Side-chain changes in a minibinder against RNA 2',3'-cyclic phosphodiesterase

A phenylalanine on a β-strand, in the company of several histidines, lysines and arginines, marked the target site on RNA 2',3'-cyclic phosphodiesterase from Bacillaceae.

Target sequence: MLFMTMNTHYFLAIGLPEAARQQIVDKKAILQAAFPFKKWVHPQDYHLTLAFLGDAPEEKRNELTAILDNALYNTERFTLNIDKLGVFGNEASPRIFWLGVDENPVLFRLQENVHEYCKQAGFTLEKRPFHPHITLARKWAGQEKFQADRLAIESPFVEELVSFDVNQFSLFQTHLNKEPKYEAIYTKKL

Starting minibinder, 63 residues: QTEEDYRKFFREFMRRAKENGVDVSPGMARFFYRLIKENLGILDPEELLDFLAEILFNWYRSQ

Co-folded model of the target and the binder:
Amino acid sequence: MLFMTMNTHYFLAIGLPEAARQQIVDKKAILQAAFPFKKWVHPQDYHLTLAFLGDAPEEKRNELTAILDNALYNTERFTLNIDKLGVFGNEASPRIFWLGVDENPVLFRLQENVHEYCKQAGFTLEKRPFHPHITLARKWAGQEKFQADRLAIESPFVEELVSFDVNQFSLFQTHLNKEPKYEAIYTKKL
Amino acid sequence: QTEEDYRKFFREFMRRAKENGVDVSPGMARFFYRLIKENLGILDPEELLDFLAEILFNWYRSQ
């Protein structure tokens, strides 16, 4: 067996529960027909990133999980509603196709707390506006230029709302040569 | 694969990031360069570029 690449990065994220993953999967054929992106995310890899850690040396990861274990964070559980489709990248040929969630102040407080714990563990995180999203696909591959007005028109989530409870978040490790590629190596219950 | 190959690939990736409106921090630039050195010549260059772009946008929009 040849191992030609190594694990590349770590991040903290909310994984989706199985029921929510299945509801998204049920709409996949409609989404793929309307939005021909080249690479579609494996359903077990759906997640909402809270903090990107990069290389995350083992020593810093161990410090982070020790901080998380001892945190007196209130276990405020909440519900997220998937409410829209969006893209990131070039307007005519976007790189990322994603699901948005409704604005939830509990989610934003969670993300702020997670960033603070990461800083306490010695990670340097840049402050940017938090844009919660769940990536569905990558690399626009349609024959015509991408048209942003089709996002609302073609969305199957207008007909059926998808909601899920957030009871935990995890530290994920990426495995470049696997599918699904994200492994939860630590989980914090809220 | 040589250091010059890594630098050429890195410069092209950074150029594309800027064209997509992403200012890559020095720390993330070093991270991407390391990934290029570890994977260029092992992964298909197009696949590596797609993977780097995935990380870039995930980082940029999650920070």

All structures and binding effects were model predictions, and experiments might show otherwise. Each variant was made from, and compared with, the current lead, initially the starting design. Mutations always refer to the binder.

Variant 1. For binding to the target, p.Arg61Tyr was predicted to be highly beneficial. The starting design could not be placed reliably on the target, whereas the variant set Tyr61, in its third helix, against target Phe88 and His131. An aromatic ring probably suited these ring-bearing neighbours better than a flexible, charged chain. This variant became the current lead.

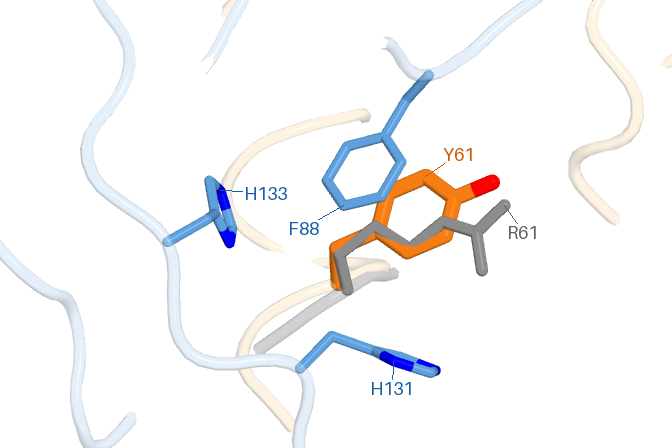
The p.Arg61Tyr site, with the old side chain gray, the new one orange, and target Phe88, His131 and His133 blue. These views use one predicted model apiece and draw its polar contacts as dashes; some don't hold up in repeat predictions, and the text doesn't count them.

Variant 2. The binder with p.Gln63Lys was expected to bind less avidly than the current lead. The C-terminal glutamine had hydrogen-bonded to target His115 and the backbone of Phe52, packed against Phe52 and Glu126, and paired its backbone with that of Arg128. Lysine merely rested against His115, suggesting that it could not replace the amide, which both donates and accepts hydrogen bonds. Gln63 stayed.

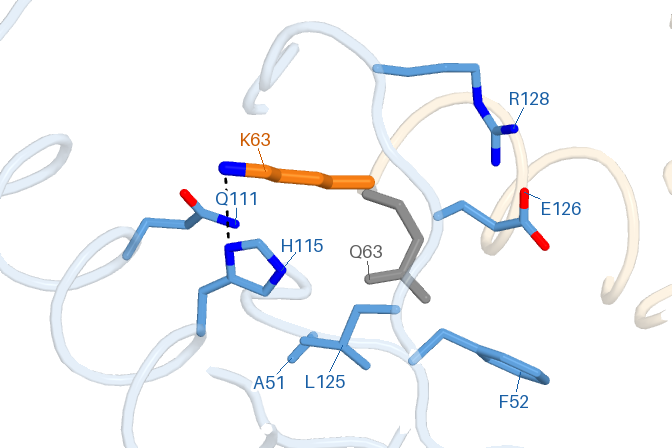
Mutation p.Gln63Lys beside target Phe52, His115, Glu126 and Arg128.

Variant 3. The p.Asp50Gln + p.Ala53Leu change in the third helix seemed to hurt modelled binding. Asp50 had formed salt bridges with target Arg95 and Lys139, but glutamine offered only a hydrogen bond to Arg95. Leucine, despite its size, hardly reached that arginine, against which alanine had packed. Lost charge pairing was a plausible cause, although the mutations were not separated. Neither was kept.

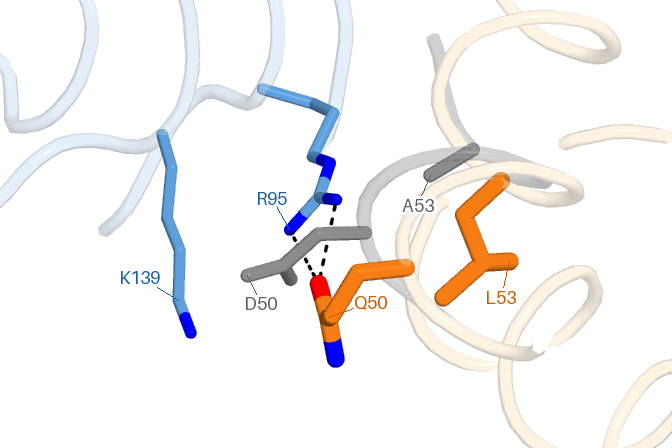
Mutations p.Asp50Gln + p.Ala53Leu with target Arg95 and Lys139.

Variant 4. The pair p.Leu43Ile + p.Tyr60Glu was computed to be detrimental. Loop residue 43 went from no stable contact to grazing target Leu176. In the third helix, Tyr60 had lain against target Arg128 and hydrogen-bonded to it through the binder backbone. Glutamate substituted a salt bridge, perhaps a poor exchange for a ring's broad surface. Both mutations were dropped.

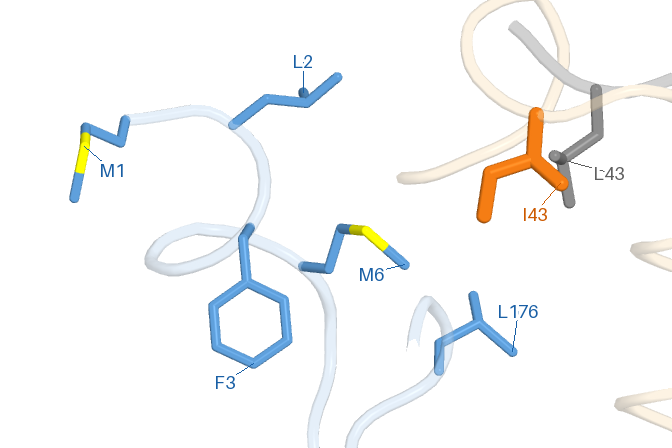
Mutation p.Leu43Ile near target Phe3, Met6 and Leu176.

Variant 5. With p.Ile42Leu, the binder was expected to bind about as avidly as the current lead. This loop isoleucine had no lasting partner, and leucine only brushed target Phe3, consistent with a peripheral position. The lead was unchanged.

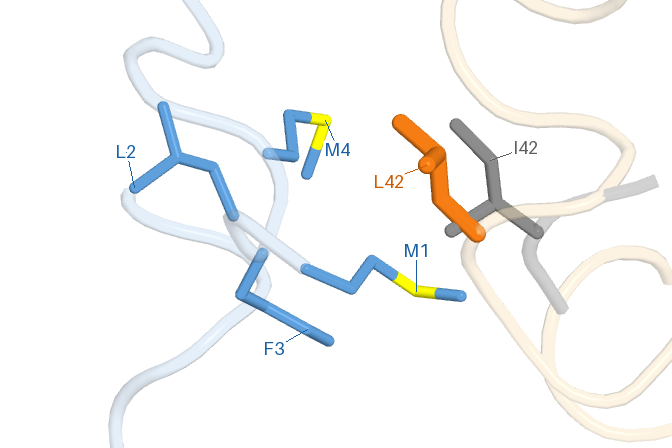
Mutation p.Ile42Leu near target Leu2, Phe3 and Met4.

Variant 6. The p.Tyr60Asp change appeared to hurt predicted binding severely. A salt bridge again replaced the packing and backbone hydrogen bond with target Arg128, and binder Asp50 lost its bridge to target Lys139. With no second mutation present, this result argued more directly that an opposite charge could not stand in for the ring. Tyr60 remained.

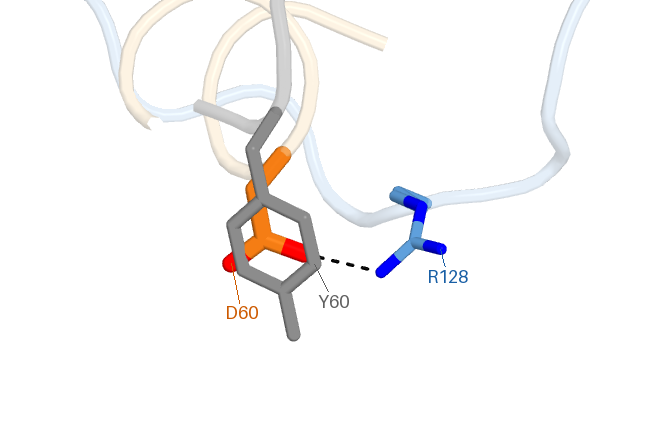
Mutation p.Tyr60Asp beside target Arg128.

Variant 7. For target binding, p.Leu43Phe was predicted to be roughly neutral. Leucine had made no persistent contact, and the larger ring only skimmed target Leu176, apparently burying too little surface to matter. It was not adopted.

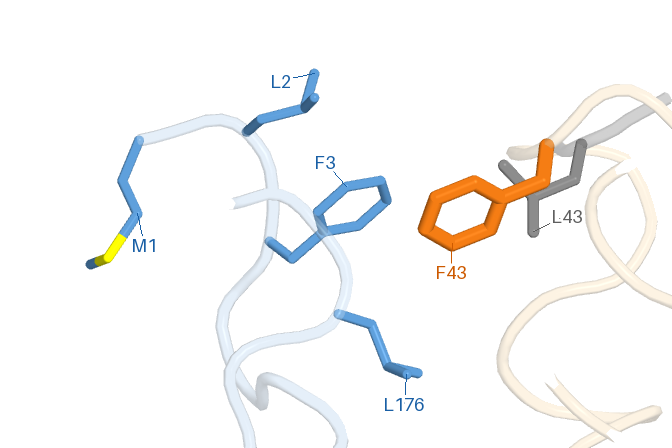
Mutation p.Leu43Phe near target Leu2, Phe3 and Leu176.

Variant 8. The binder carrying p.Trp59Lys was expected to bind far less avidly than the current lead. Trp59, in the third helix, had packed against target Phe52. With lysine, no reliable binding arrangement emerged, so new contacts could not be assigned. The indole probably served as a hydrophobic anchor, and it was retained.

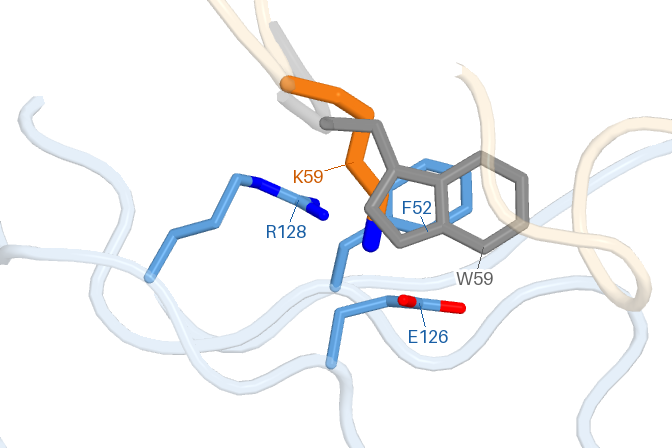
The p.Trp59Lys variant laid onto the earlier design's pose, with target Phe52, Glu126 and Arg128.

Variant 9. The p.Tyr60Gln change seemed to weaken computed binding. Glutamine hydrogen-bonded to target Arg128 but lacked the tyrosine's packing. Since neutral and acidic replacements had all fallen short, the missing ring was a likelier explanation than charge alone. The lead kept its tyrosine.

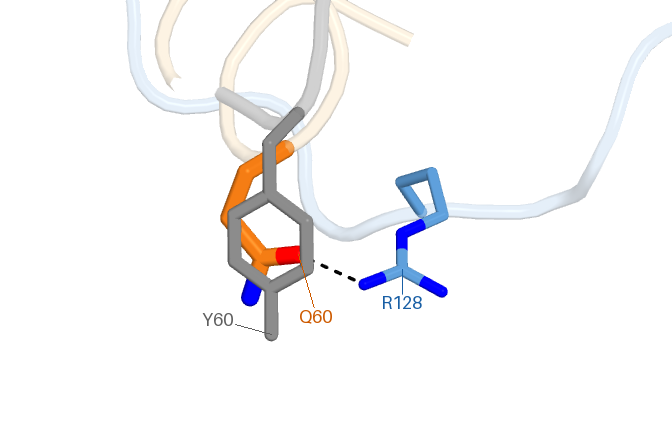
Mutation p.Tyr60Gln beside target Arg128.

Variant 10. The predicted effect of p.Leu43Val was essentially neutral. Neither side chain held a steady contact with the target, so this loop position appeared tolerant of different hydrophobic shapes. Leu43 stayed.

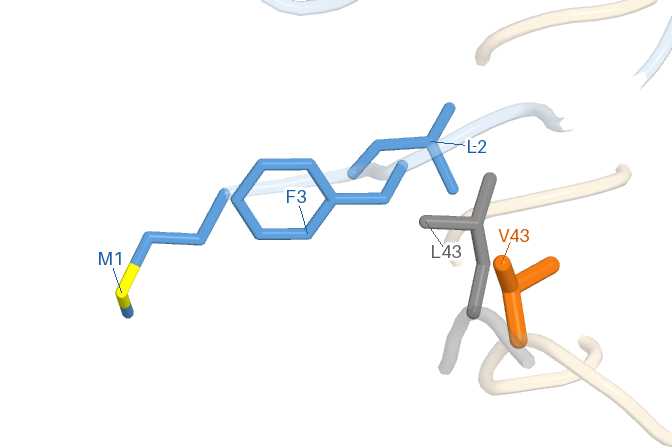
Mutation p.Leu43Val near target Met1, Leu2 and Phe3.

Variant 11. With p.Gln63Val, the binder was expected to bind less tightly than the current lead. Valine packed against target His115 and Arg128 but made none of the glutamine's hydrogen bonds. Nonpolar contact apparently did not repay that loss, and the variant was set aside.

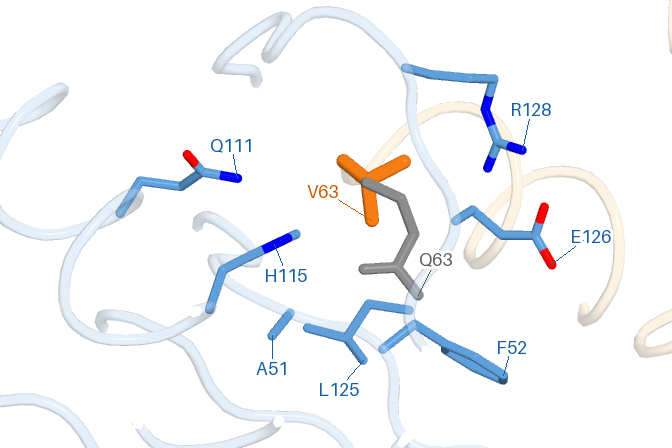
Mutation p.Gln63Val among target Phe52, His115, Glu126 and Arg128.

Variant 12. The p.Tyr61Trp change seemed to hurt in the model. Tryptophan still met target Phe88, adding contact with Ile96 and a backbone hydrogen bond to His133, but no longer packed against His131. Binder Phe31 and Ile55 also lost their packing with target His9 and Phe52, respectively, suggesting that the bulkier ring unsettled the wider interface. Tyr61 was kept.

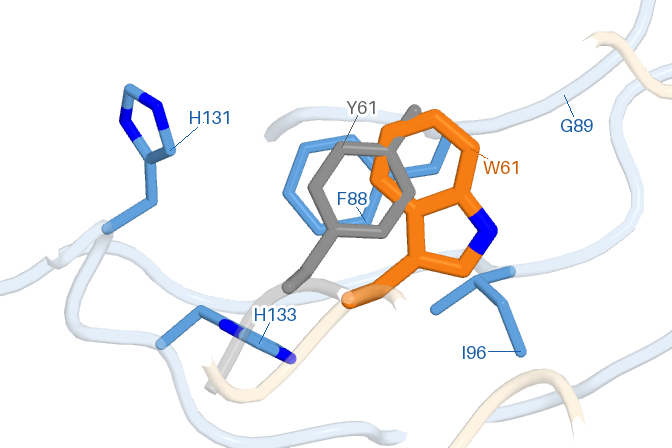
Mutation p.Tyr61Trp among target Phe88, Ile96, His131 and His133.

Variant 13. For binding, p.Asn58Thr + p.Gln63Ile was predicted to be detrimental. In the third helix, threonine exchanged the asparagine's hydrogen bond to target Thr49 for simple packing. Isoleucine likewise gave up the terminal hydrogen bonds and lay against target Ala51 and His115. Either loss could have been responsible, and neither mutation was carried forward.

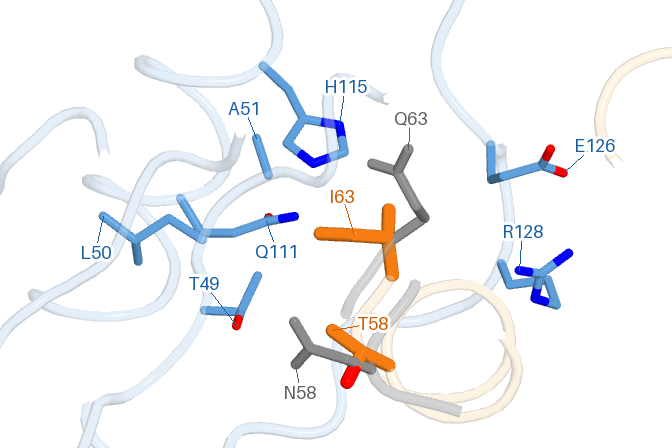
Mutations p.Asn58Thr + p.Gln63Ile with target Thr49, Ala51 and His115.

Variant 14. The binder with p.Gln63Tyr was expected to bind less avidly than the current lead. Tyrosine preserved the hydrogen bonds to target His115 and the Phe52 backbone, but the binder shifted, and its first-helix residues Glu19 and Asn20 lost their bonds to target Asn90. Position 63 thus seemed to need a suitable size as well as hydrogen bonding. Glutamine remained.

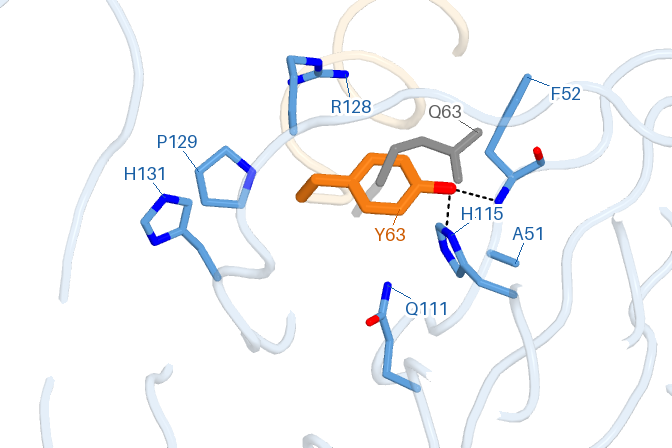
Mutation p.Gln63Tyr among target Phe52, His115, Arg128 and His131.

Variant 15. The p.Gly27Gln change seemed to help predicted binding. Glycine, in the second helix, had scarcely touched target Glu126, whereas glutamine reached the backbone of target Thr124 and hydrogen-bonded to it. This added link to a target loop probably outweighed the packing lost between binder Gln63 and target Phe52. The variant became the current lead.

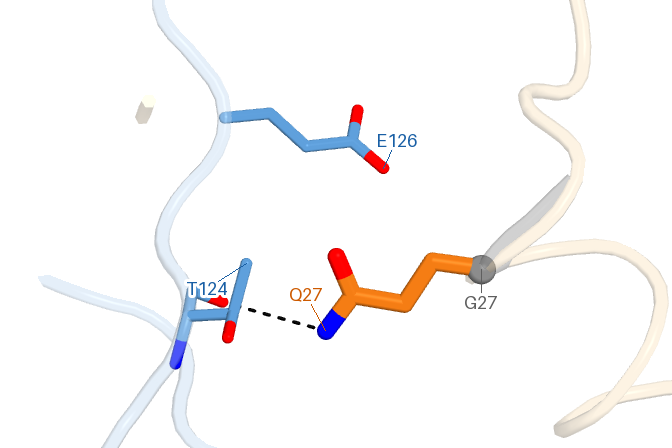
Mutation p.Gly27Gln beside target Thr124 and Glu126.

Variant 16. For target binding, p.Ile55Asn was computed to be detrimental. This third-helix isoleucine had packed against target His9 and Phe52. Asparagine kept the Phe52 contact but traded packing on His9 for a hydrogen bond, which may not have covered the cost of stripping water from an amide. Ile55 was retained.

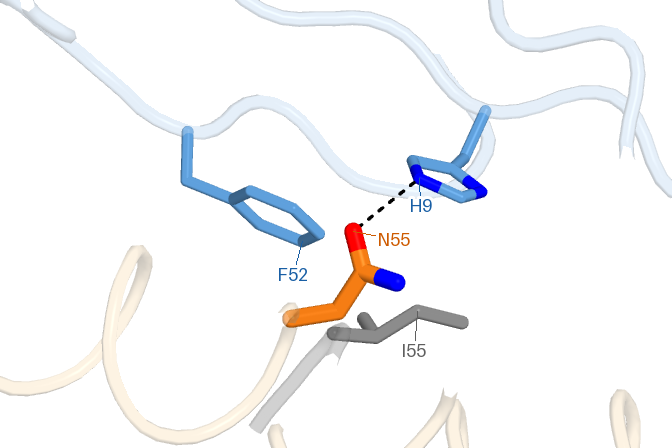
Mutation p.Ile55Asn beside target His9 and Phe52.

Variant 17. With p.Asn58Gln, the binder was expected to bind more avidly than the current lead. Glutamine preserved the hydrogen bond and packing with target Thr49 and also reached target Phe11 and Phe52. The extra methylene apparently added contact with these rings without sacrificing the polar interaction. The mutation was carried forward.

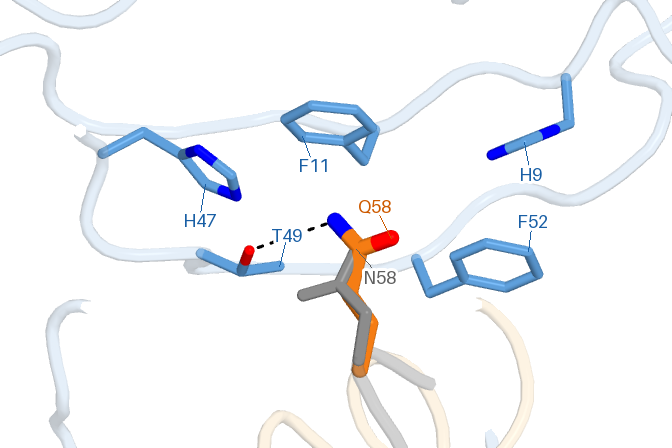
Mutation p.Asn58Gln among target Phe11, Thr49 and Phe52.

Variant 18. The p.Arg16Val + p.Phe51Asp change seemed to help modelled binding. In the first helix, Arg16 had lacked a stable partner, and valine only grazed target Arg95. In the third, aspartate kept the phenylalanine's contact with target Leu176 and added a salt bridge to target Arg138. Both mutations made the binder more negative, which plausibly suited this basic site, but neither was tested alone. Both were kept.

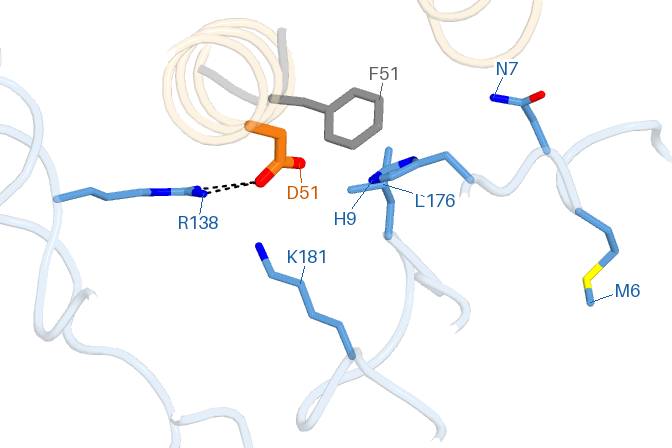
Mutation p.Phe51Asp near target Arg138, Leu176 and Lys181.

The best design overall was variant 18, carrying p.Arg16Val + p.Gly27Gln + p.Phe51Asp + p.Asn58Gln + p.Arg61Tyr. It had a confidently modelled interface and was predicted to bind far better than the start.

Final sequence: QTEEDYRKFFREFMRVAKENGVDVSPQMARFFYRLIKENLGILDPEELLDDLAEILFQWYYSQ

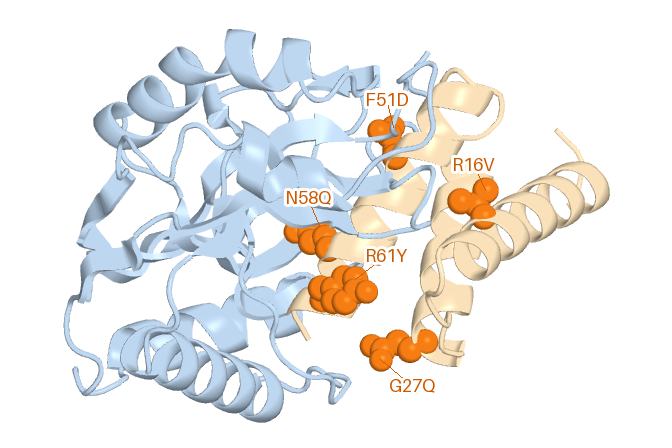
The whole final complex, with the target pale blue, the binder pale orange and the side chains that differ from the start as orange spheres.

The predictions favored an interface carried mainly by the binder's third helix and C-terminus. Its hydrophobic part placed Ile55 and Trp59 against target Phe52, Tyr60 against target Arg128, and Tyr61 against target Phe88 and His131. Glutamine was preferred at binder positions 58 and 63, and at 27 in the second helix, where it could hydrogen-bond to target Thr49 or to the target backbone. Acidic side chains at binder positions 47, 50, 51 and 54 met the target's lysines and arginines, although their individual contributions were not isolated.

The predictions disfavored non-aromatic polar replacements at binder positions 55, 59 and 60, even those that made a salt bridge, along with a larger ring at 61 and every tested substitute for Gln63. Hydrophobic exchanges at loop positions 42 and 43 offered little. The favored binder combined well-fitted aromatic rings, amides long enough to reach their partners, and negative charge facing the target's basic residues.